User: What is the target, and where does the antibody sit on it?

Target: MILPGLLCALTLMTAPARADTVSLAAAKAVALKDPYSGRPAVTVQLTAESRHDLAALTQAHVGGQVEVRVRGRVLVTLAVRDPITSGTFSVAGLSPEEAETLAAELGAGALIEVKTLPPGH

Starting VH and VL: VH: QVQLVQSGAEVKKPGASVKLSCKASGYTFDDDIIHWVRQAPGQSLEWLGWIDLEDDDTQYSQKFQDRVTITRDTSARTSYMELSSLRSGDTAVYFCARDDYFTPGPALAYWGKGTLVTVSS VL: DIQMTQSPDSLAVSLGERATINCKSSQSLYNEKIELNYLAWYQQKPGQPPKVLIYWGSLRASGVPDRFSASGSGTDFTLTISSLQAADVAVYYCHQAFSKRPTFGQGTKVEIK

In silico complex, binder last:
Amino acid sequence: MILPGLLCALTLMTAPARADTVSLAAAKAVALKDPYSGRPAVTVQLTAESRHDLAALTQAHVGGQVEVRVRGRVLVTLAVRDPITSGTFSVAGLSPEEAETLAAELGAGALIEVKTLPPGH
Amino acid sequence: QVQLVQSGAEVKKPGASVKLSCKASGYTFDDDIIHWVRQAPGQSLEWLGWIDLEDDDTQYSQKFQDRVTITRDTSARTSYMELSSLRSGDTAVYFCARDDYFTPGPALAYWGKGTLVTVSS
Amino acid sequence: DIQMTQSPDSLAVSLGERATINCKSSQSLYNEKIELNYLAWYQQKPGQPPKVLIYWGSLRASGVPDRFSASGSGTDFTLTISSLQAADVAVYYCHQAFSKRPTFGQGTKVEIK
Repeated sequence: MILPGLLCALTLMTAPARADTVSLAAAKAVALKDPYSGRPAVTVQLTAESRHDLAALTQAHVGGQVEVRVRGRVLVTLAVRDPITSGTFSVAGLSPEEAETLAAELGAGALIEVKTLPPGH
Repeated sequence: QVQLVQSGAEVKKPGASVKLSCKASGYTFDDDIIHWVRQAPGQSLEWLGWIDLEDDDTQYSQKFQDRVTITRDTSARTSYMELSSLRSGDTAVYFCARDDYFTPGPALAYWGKGTLVTVSS
Repeated sequence: DIQMTQSPDSLAVSLGERATINCKSSQSLYNEKIELNYLAWYQQKPGQPPKVLIYWGSLRASGVPDRFSASGSGTDFTLTISSLQAADVAVYYCHQAFSKRPTFGQGTKVEIK
């Protein structure tokens, strides 16, 4: 992995505009209902490595937004206020069937893609 | 940024009612539950109830259920809390608060500044 | 409703020393499916609303210094400040979200000795 800027004097072909993306593995994903309202949610606990990757990504992008996807489907877009270091989060706004499907997909090894977006005003 | 903006301080006589407001702004998520929590001077936090801003679902503290009514105006993204039959023991700061569904969810991550209600003769 | 009982009600600790706060719930807050407890810890300084320190009984919130740690499961929970600083003078609350009627402990006031 050579720095793009070093050698690209000979190969400068396109403007760089790519958002950063990381792939995260769940150690556990469980469909349950929110204790407060009884609404379906999926509680996700990341592997230790993925927790570190998410923390690093969000640390670098405080003030921006991240888009969270599983199998190409956007689950949520969030503003990053602080680095996300816990490695545990919940996905709400799902039907009971969607929550069971998402938990099963993550349990079967589907990756959670997190894509950064530029800071908004 | 997420903000919960609360109405101004109130001074009331025993036997009166008070209606407080809490306006949610600065975020794009619509499925929010607003909690109401009070704190008398030098005393513990007391949970009063919650309301779902989208479907008017509510839950009340058993202690307060016969005197507290929590309502909403969804178009204004505002919750109201009305406490009736006021007595001197109801002198407190009244907070509104909400969950953060991304970082693990079941904690009150955002709080208003609070509204002081003073009940005196 | 689930009752939350903290101990002590207040404590005074010398700067740099360990502060330990206990919280007991009247029933288990543990969910076996997710292997997590529905318990949070909050810090409240005078004239301010509470601030979340700990989620799920053990996970530090973003931006919380690592001198704060928490442990426990089921009905018994502990918040520890490993080396008390002046900025840590506050009231600390435990809070359960296991039921649809969440409740707080009565609070523990931490002061410098």

Reply: The target is a SecDF P1 head subdomain-containing protein from Azorhizobium oxalatiphilum. The site spans several strands and the loops bearing Tyr36 and Arg81. Target residues have no prefix, while H: and L: mark the antibody's heavy and light chains, each numbered sequentially. All structures and binding effects here are computed predictions rather than measurements.

User: What does swapping H:isoleucine 33 to leucine do?

Reply: The design scores level with the start, which remains the running best. In CDR-H1, isoleucine packs against Ser37, and leucine also reaches Tyr36, without predicted benefit.

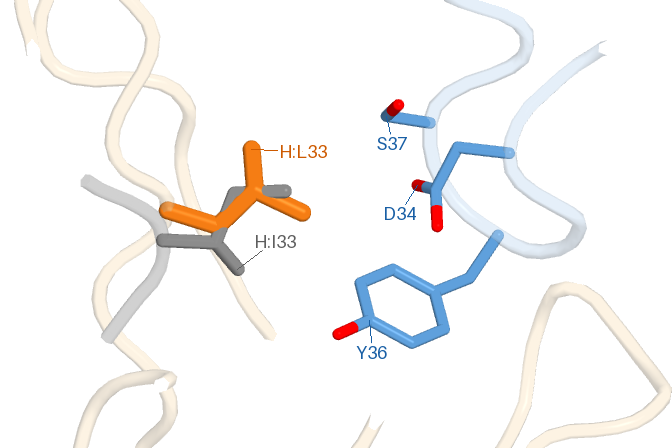
H:isoleucine 33 to leucine beside Asp34, Tyr36 and Ser37, with the old side chain gray, the new one orange and target residues blue. Each close-up shows one of several predicted models, with close polar atoms joined by dashes; the discussion ignores those that don't recur across predictions.

User: How about H:leucine 108 to proline with L:leucine 36 to isoleucine?

Reply: This is a far poorer predicted binder. Beforehand, H:Leu108 in CDR-H3 has no stable target contact, and L:Leu36 in CDR-L1 only grazes Gln45, Thr43 and Thr88. Afterwards, the antibody cannot be placed reliably. Proline might distort CDR-H3, but the swaps cannot be judged separately.

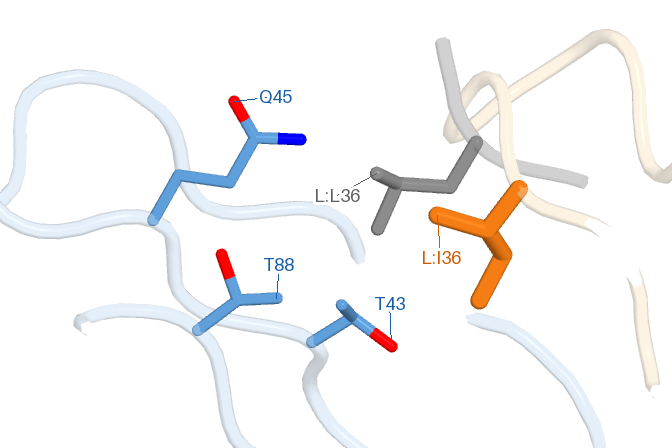
L:leucine 36 to isoleucine, with Thr43, Gln45 and Thr88.

User: And H:threonine 103 to serine?

Reply: The predicted effect is positive, making this the running best. Threonine in CDR-H3 just brushes Thr88, whereas the serine's backbone hydrogen bonds to that of Ser90. The loop may settle better against this strand, though H:Tyr110 loses its packing on Arg81.

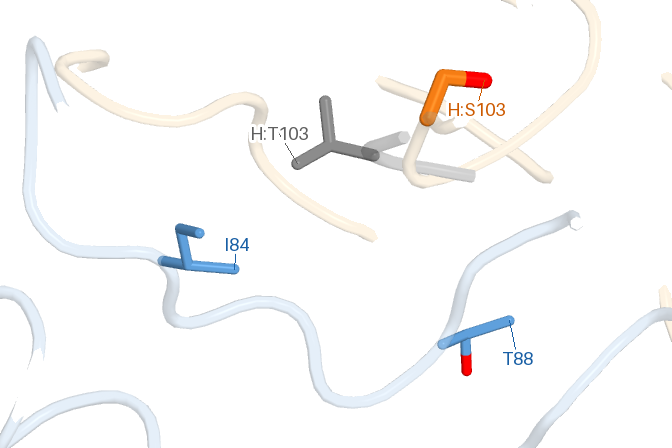
H:threonine 103 to serine, with Ile84 and Thr88.

User: What about H:aspartate 55 to glutamine plus H:aspartate 99 to arginine?

Reply: The pair scores below the running best. Either residue at CDR-H2 position 55 only skims Arg39. In CDR-H3, H:Asp99 lightly touches Tyr36, while arginine packs against it and forms a salt bridge with Asp34. However, H:Asp31 loses its bridge to Arg39. Removing two acids may suit this arginine-bearing site poorly, though neither swap is isolated.

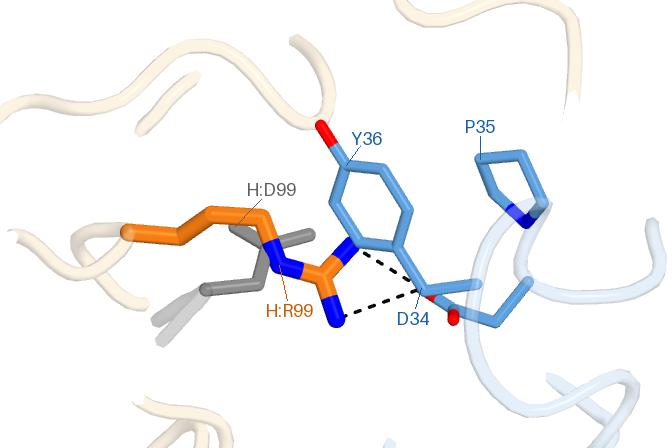
H:aspartate 99 to arginine, with Asp34, Pro35 and Tyr36.

User: What happens with L:serine 99 to aspartate?

Reply: It is predicted to be tolerated, with no gain. Both residues sit in CDR-L3 at the fringe of Pro35 and Tyr36, and the added charge finds no partner.

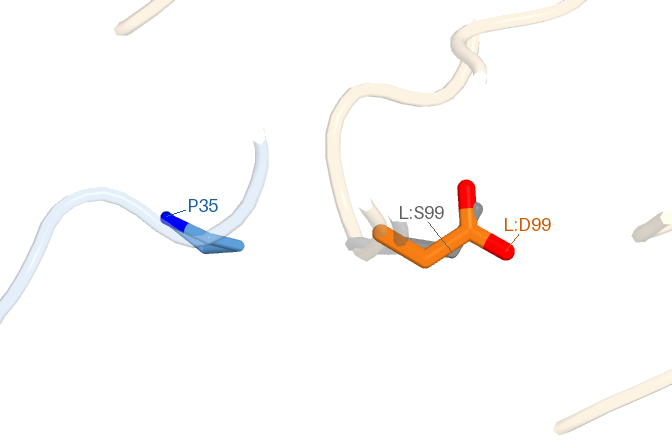
L:serine 99 to aspartate, with Pro35.

User: And H:phenylalanine 29 to serine with H:proline 104 to lysine?

Reply: This design scores far above the running best and replaces it. In CDR-H3, the proline rests on Ser86, while lysine forms a salt bridge with Asp82. In CDR-H1, phenylalanine has no lasting target contact, and serine grazes Arg81. H:Val2 also gains packing on Arg81, and H:Tyr27 on Gly63 and Ala79. Both charge pairing and loop reshaping could contribute, so the credit stays shared.

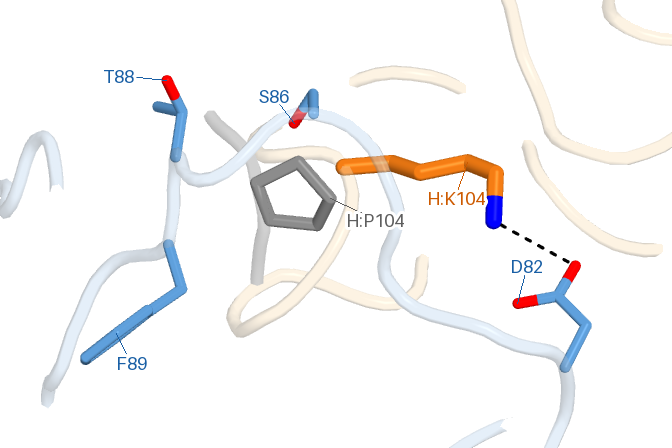
H:proline 104 to lysine, with Asp82, Ser86, Thr88 and Phe89.

User: How does H:aspartate 100 to threonine fare alongside L:serine 62 to tyrosine?

Reply: The predicted effect is strongly negative. H:Asp100 in CDR-H3 packs against Arg81 and forms a salt bridge with it, despite the like-charged Asp82 nearby. Threonine holds no target contact, and H:Asp32 loses its Arg81 bridge too. In CDR-L2, tyrosine rests on Pro83 just as serine does. Lost charge pairing is a plausible cause, but the tyrosine may contribute.

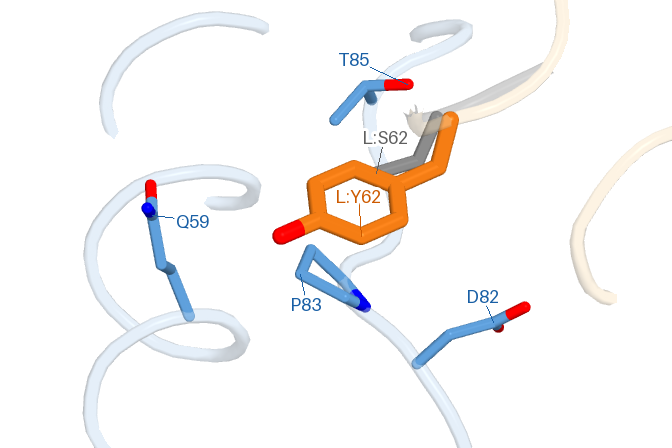
L:serine 62 to tyrosine, with Gln59, Asp82, Pro83 and Thr85.

User: What about H:serine 103 to valine with H:proline 106 to methionine?

Reply: Together they are predicted to be severely damaging. Serine packs against Ile84 in the running best, a contact valine loses here. Proline lies against Tyr36, which methionine hardly reaches. Its rigid ring may help hold CDR-H3 in shape, although this design cannot apportion the loss.

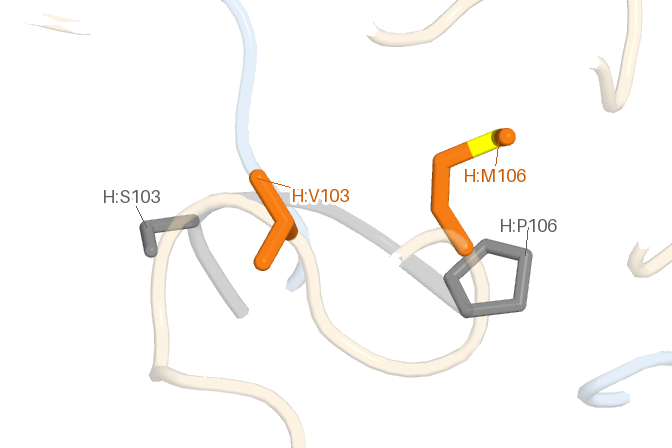
H:serine 103 to valine and H:proline 106 to methionine, with the old binder laid onto the new pose and no target residue close enough to draw.

User: And L:arginine 60 to lysine?

Reply: The predicted effect is neutral. Both keep a positive charge in CDR-L2 and only brush Thr85, so little seems to depend on which is present.

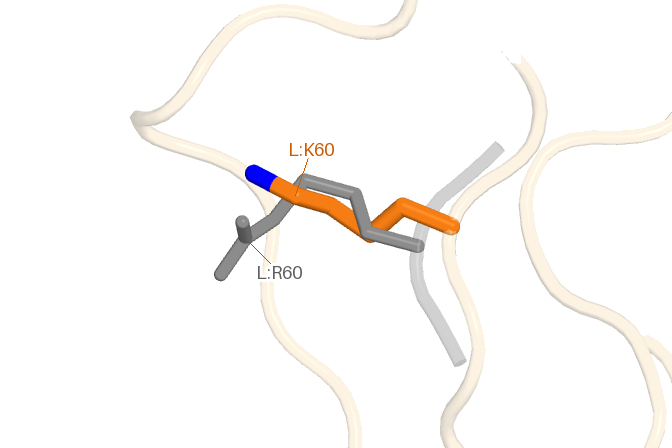
L:arginine 60 to lysine, with no target residue close enough to draw.

User: What does H:serine 103 to glycine do?

Reply: It gives a poorer predicted binder. Serine's packing on Ile84 dwindles to glancing contact with Ile84 and Thr88, and H:Tyr101 comes away from Tyr36. Without a side chain, this position may leave a gap and loosen the loop.

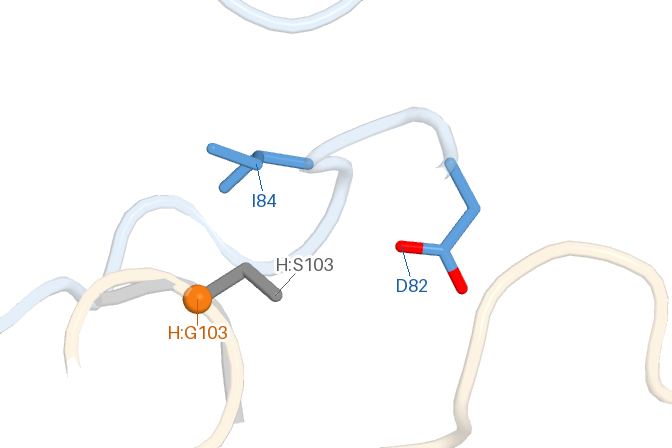
H:serine 103 to glycine, with Asp82 and Ile84.

User: How about H:aspartate 100 to glutamine?

Reply: That scores below the running best. Glutamine gives up the packing and salt bridge with Arg81 and merely grazes Ala79. H:Asp32 again loses its bridge. Neither neutral replacement engages Arg81, suggesting that the negative charge matters here.

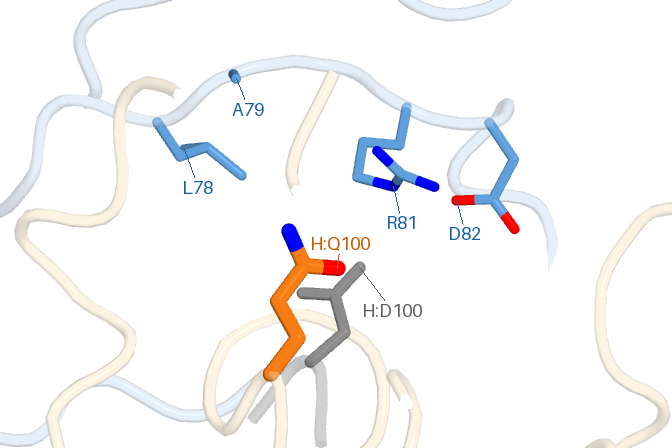
H:aspartate 100 to glutamine, with Leu78, Ala79, Arg81 and Asp82.

User: And H:serine 103 to valine alone?

Reply: Valine is predicted to be tolerated, scoring about level with the running best. It keeps the Ile84 packing, so serine's hydroxyl seems dispensable. The earlier large loss therefore points to H:Met106 or the combination. Valine is also branched like threonine, so branching alone is an unconvincing explanation for serine's earlier gain.

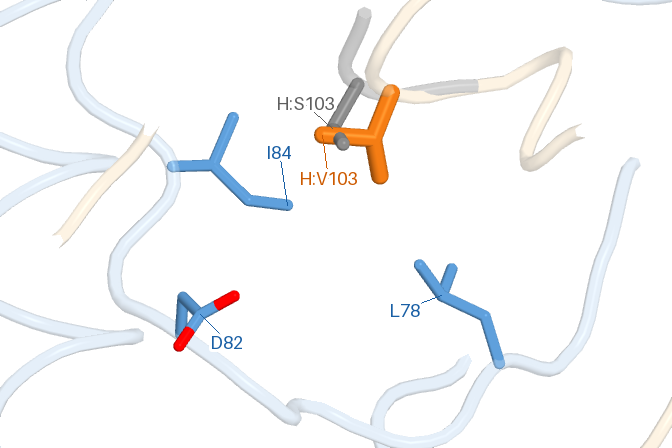
H:serine 103 to valine, with Leu78, Asp82 and Ile84.

User: What happens with H:isoleucine 33 to tryptophan?

Reply: Predicted binding is essentially unchanged. Both side chains pack against Tyr36 and Ser37. H:Asp57 gains a salt bridge to Arg39, while H:Glu54 loses packing there. As with leucine, the position appears accommodating without rewarding the change.

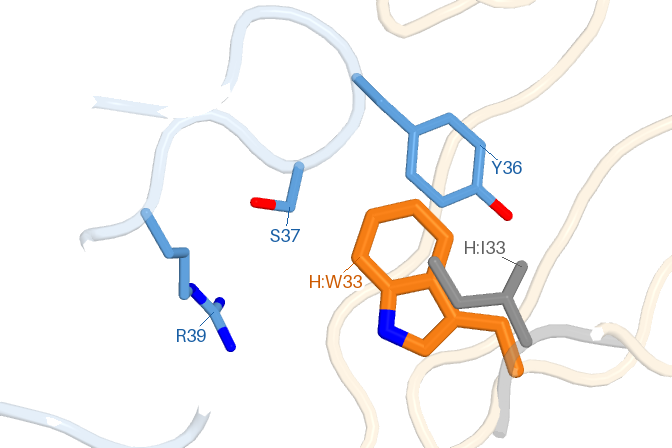
H:isoleucine 33 to tryptophan, with Tyr36, Ser37 and Arg39.

User: What about H:serine 103 to valine with H:lysine 104 to arginine?

Reply: The predicted effect is negative. Valine keeps the Ile84 contact and arginine keeps the Asp82 bridge, though H:Val2 and H:Asp32 lose interactions with Arg81. Since valine alone is tolerated, arginine or the combination is implicated, but the swapped residues' own contacts do not explain why.

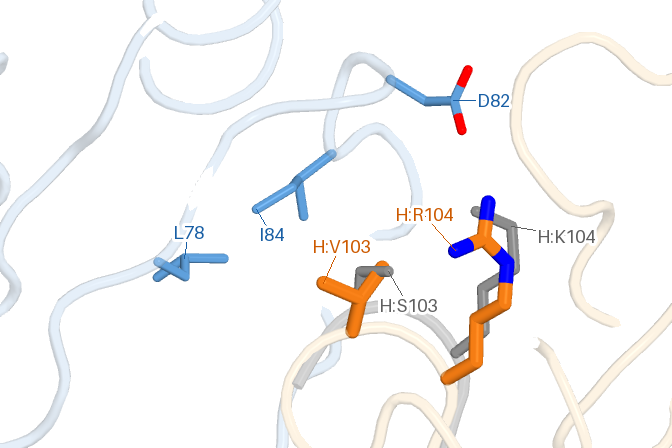
H:serine 103 to valine and H:lysine 104 to arginine, with Leu78, Asp82 and Ile84.

User: And H:tyrosine 101 to histidine?

Reply: This swap is predicted to be damaging. The CDR-H3 tyrosine hydrogen bonds to Asp34 and packs against Asp34, Tyr36, Ala41, Ser90 and Ala92. Histidine retains the hydrogen bond but packs only against Ser90. Its smaller ring probably fills the space less well.

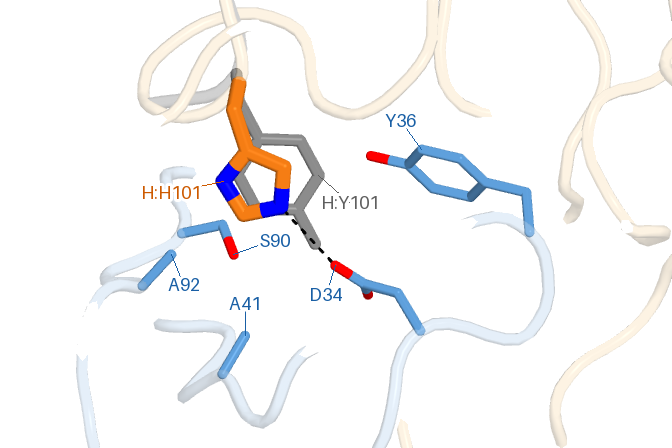
H:tyrosine 101 to histidine, with Asp34, Tyr36, Ala41, Ser90 and Ala92.

User: Which design is best overall?

Reply: The one carrying H:threonine 103 to serine, H:phenylalanine 29 to serine and H:proline 104 to lysine. It is a far better predicted binder than the start, with a confidently modelled interface.

Final sequences: VH: QVQLVQSGAEVKKPGASVKLSCKASGYTSDDDIIHWVRQAPGQSLEWLGWIDLEDDDTQYSQKFQDRVTITRDTSARTSYMELSSLRSGDTAVYFCARDDYFSKGPALAYWGKGTLVTVSS VL: DIQMTQSPDSLAVSLGERATINCKSSQSLYNEKIELNYLAWYQQKPGQPPKVLIYWGSLRASGVPDRFSASGSGTDFTLTISSLQAADVAVYYCHQAFSKRPTFGQGTKVEIK

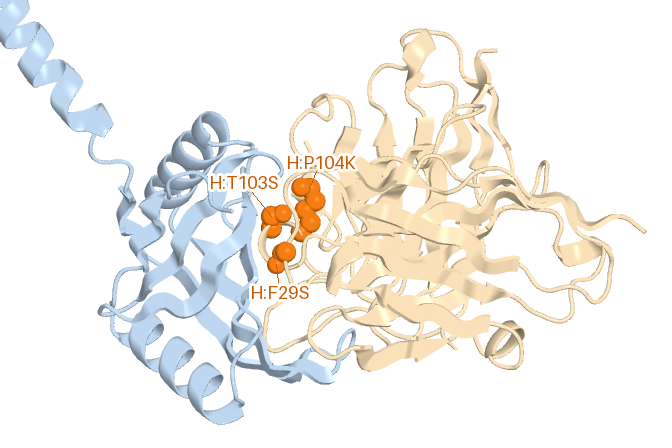
The whole final complex, with the target pale blue, the binder pale orange and side chains that differ from the start as orange spheres.

User: What does this target want from a binder?

Reply: The predictions favor a CDR-H3 that combines charge pairing with close packing. They support an acid at H:100 facing Arg81, tyrosine at H:101 between Asp34 and Ser90, and serine or valine at H:103 against Ile84. Lysine at H:104 opposite Asp82 is favored together with H:Ser29, and H:Pro106 against Tyr36 seems worth keeping.

Other modelled contacts are never varied. H:Phe102 packs against Val68, Leu78, Ile84 and Phe89, and L:Ile34 against Val30, Leu32 and Thr43. H:Asp52 and H:Glu54 pair with Arg39, and L:Glu35 with Lys28.

The swaps at H:33, L:60 and L:99 make little predicted difference. The predictions argue against neutralizing H:Asp100, shrinking H:Tyr101 or putting glycine at H:103. H:Arg99, H:Arg104, H:Met106 and H:Pro108 also warrant caution, although each is seen only alongside another swap.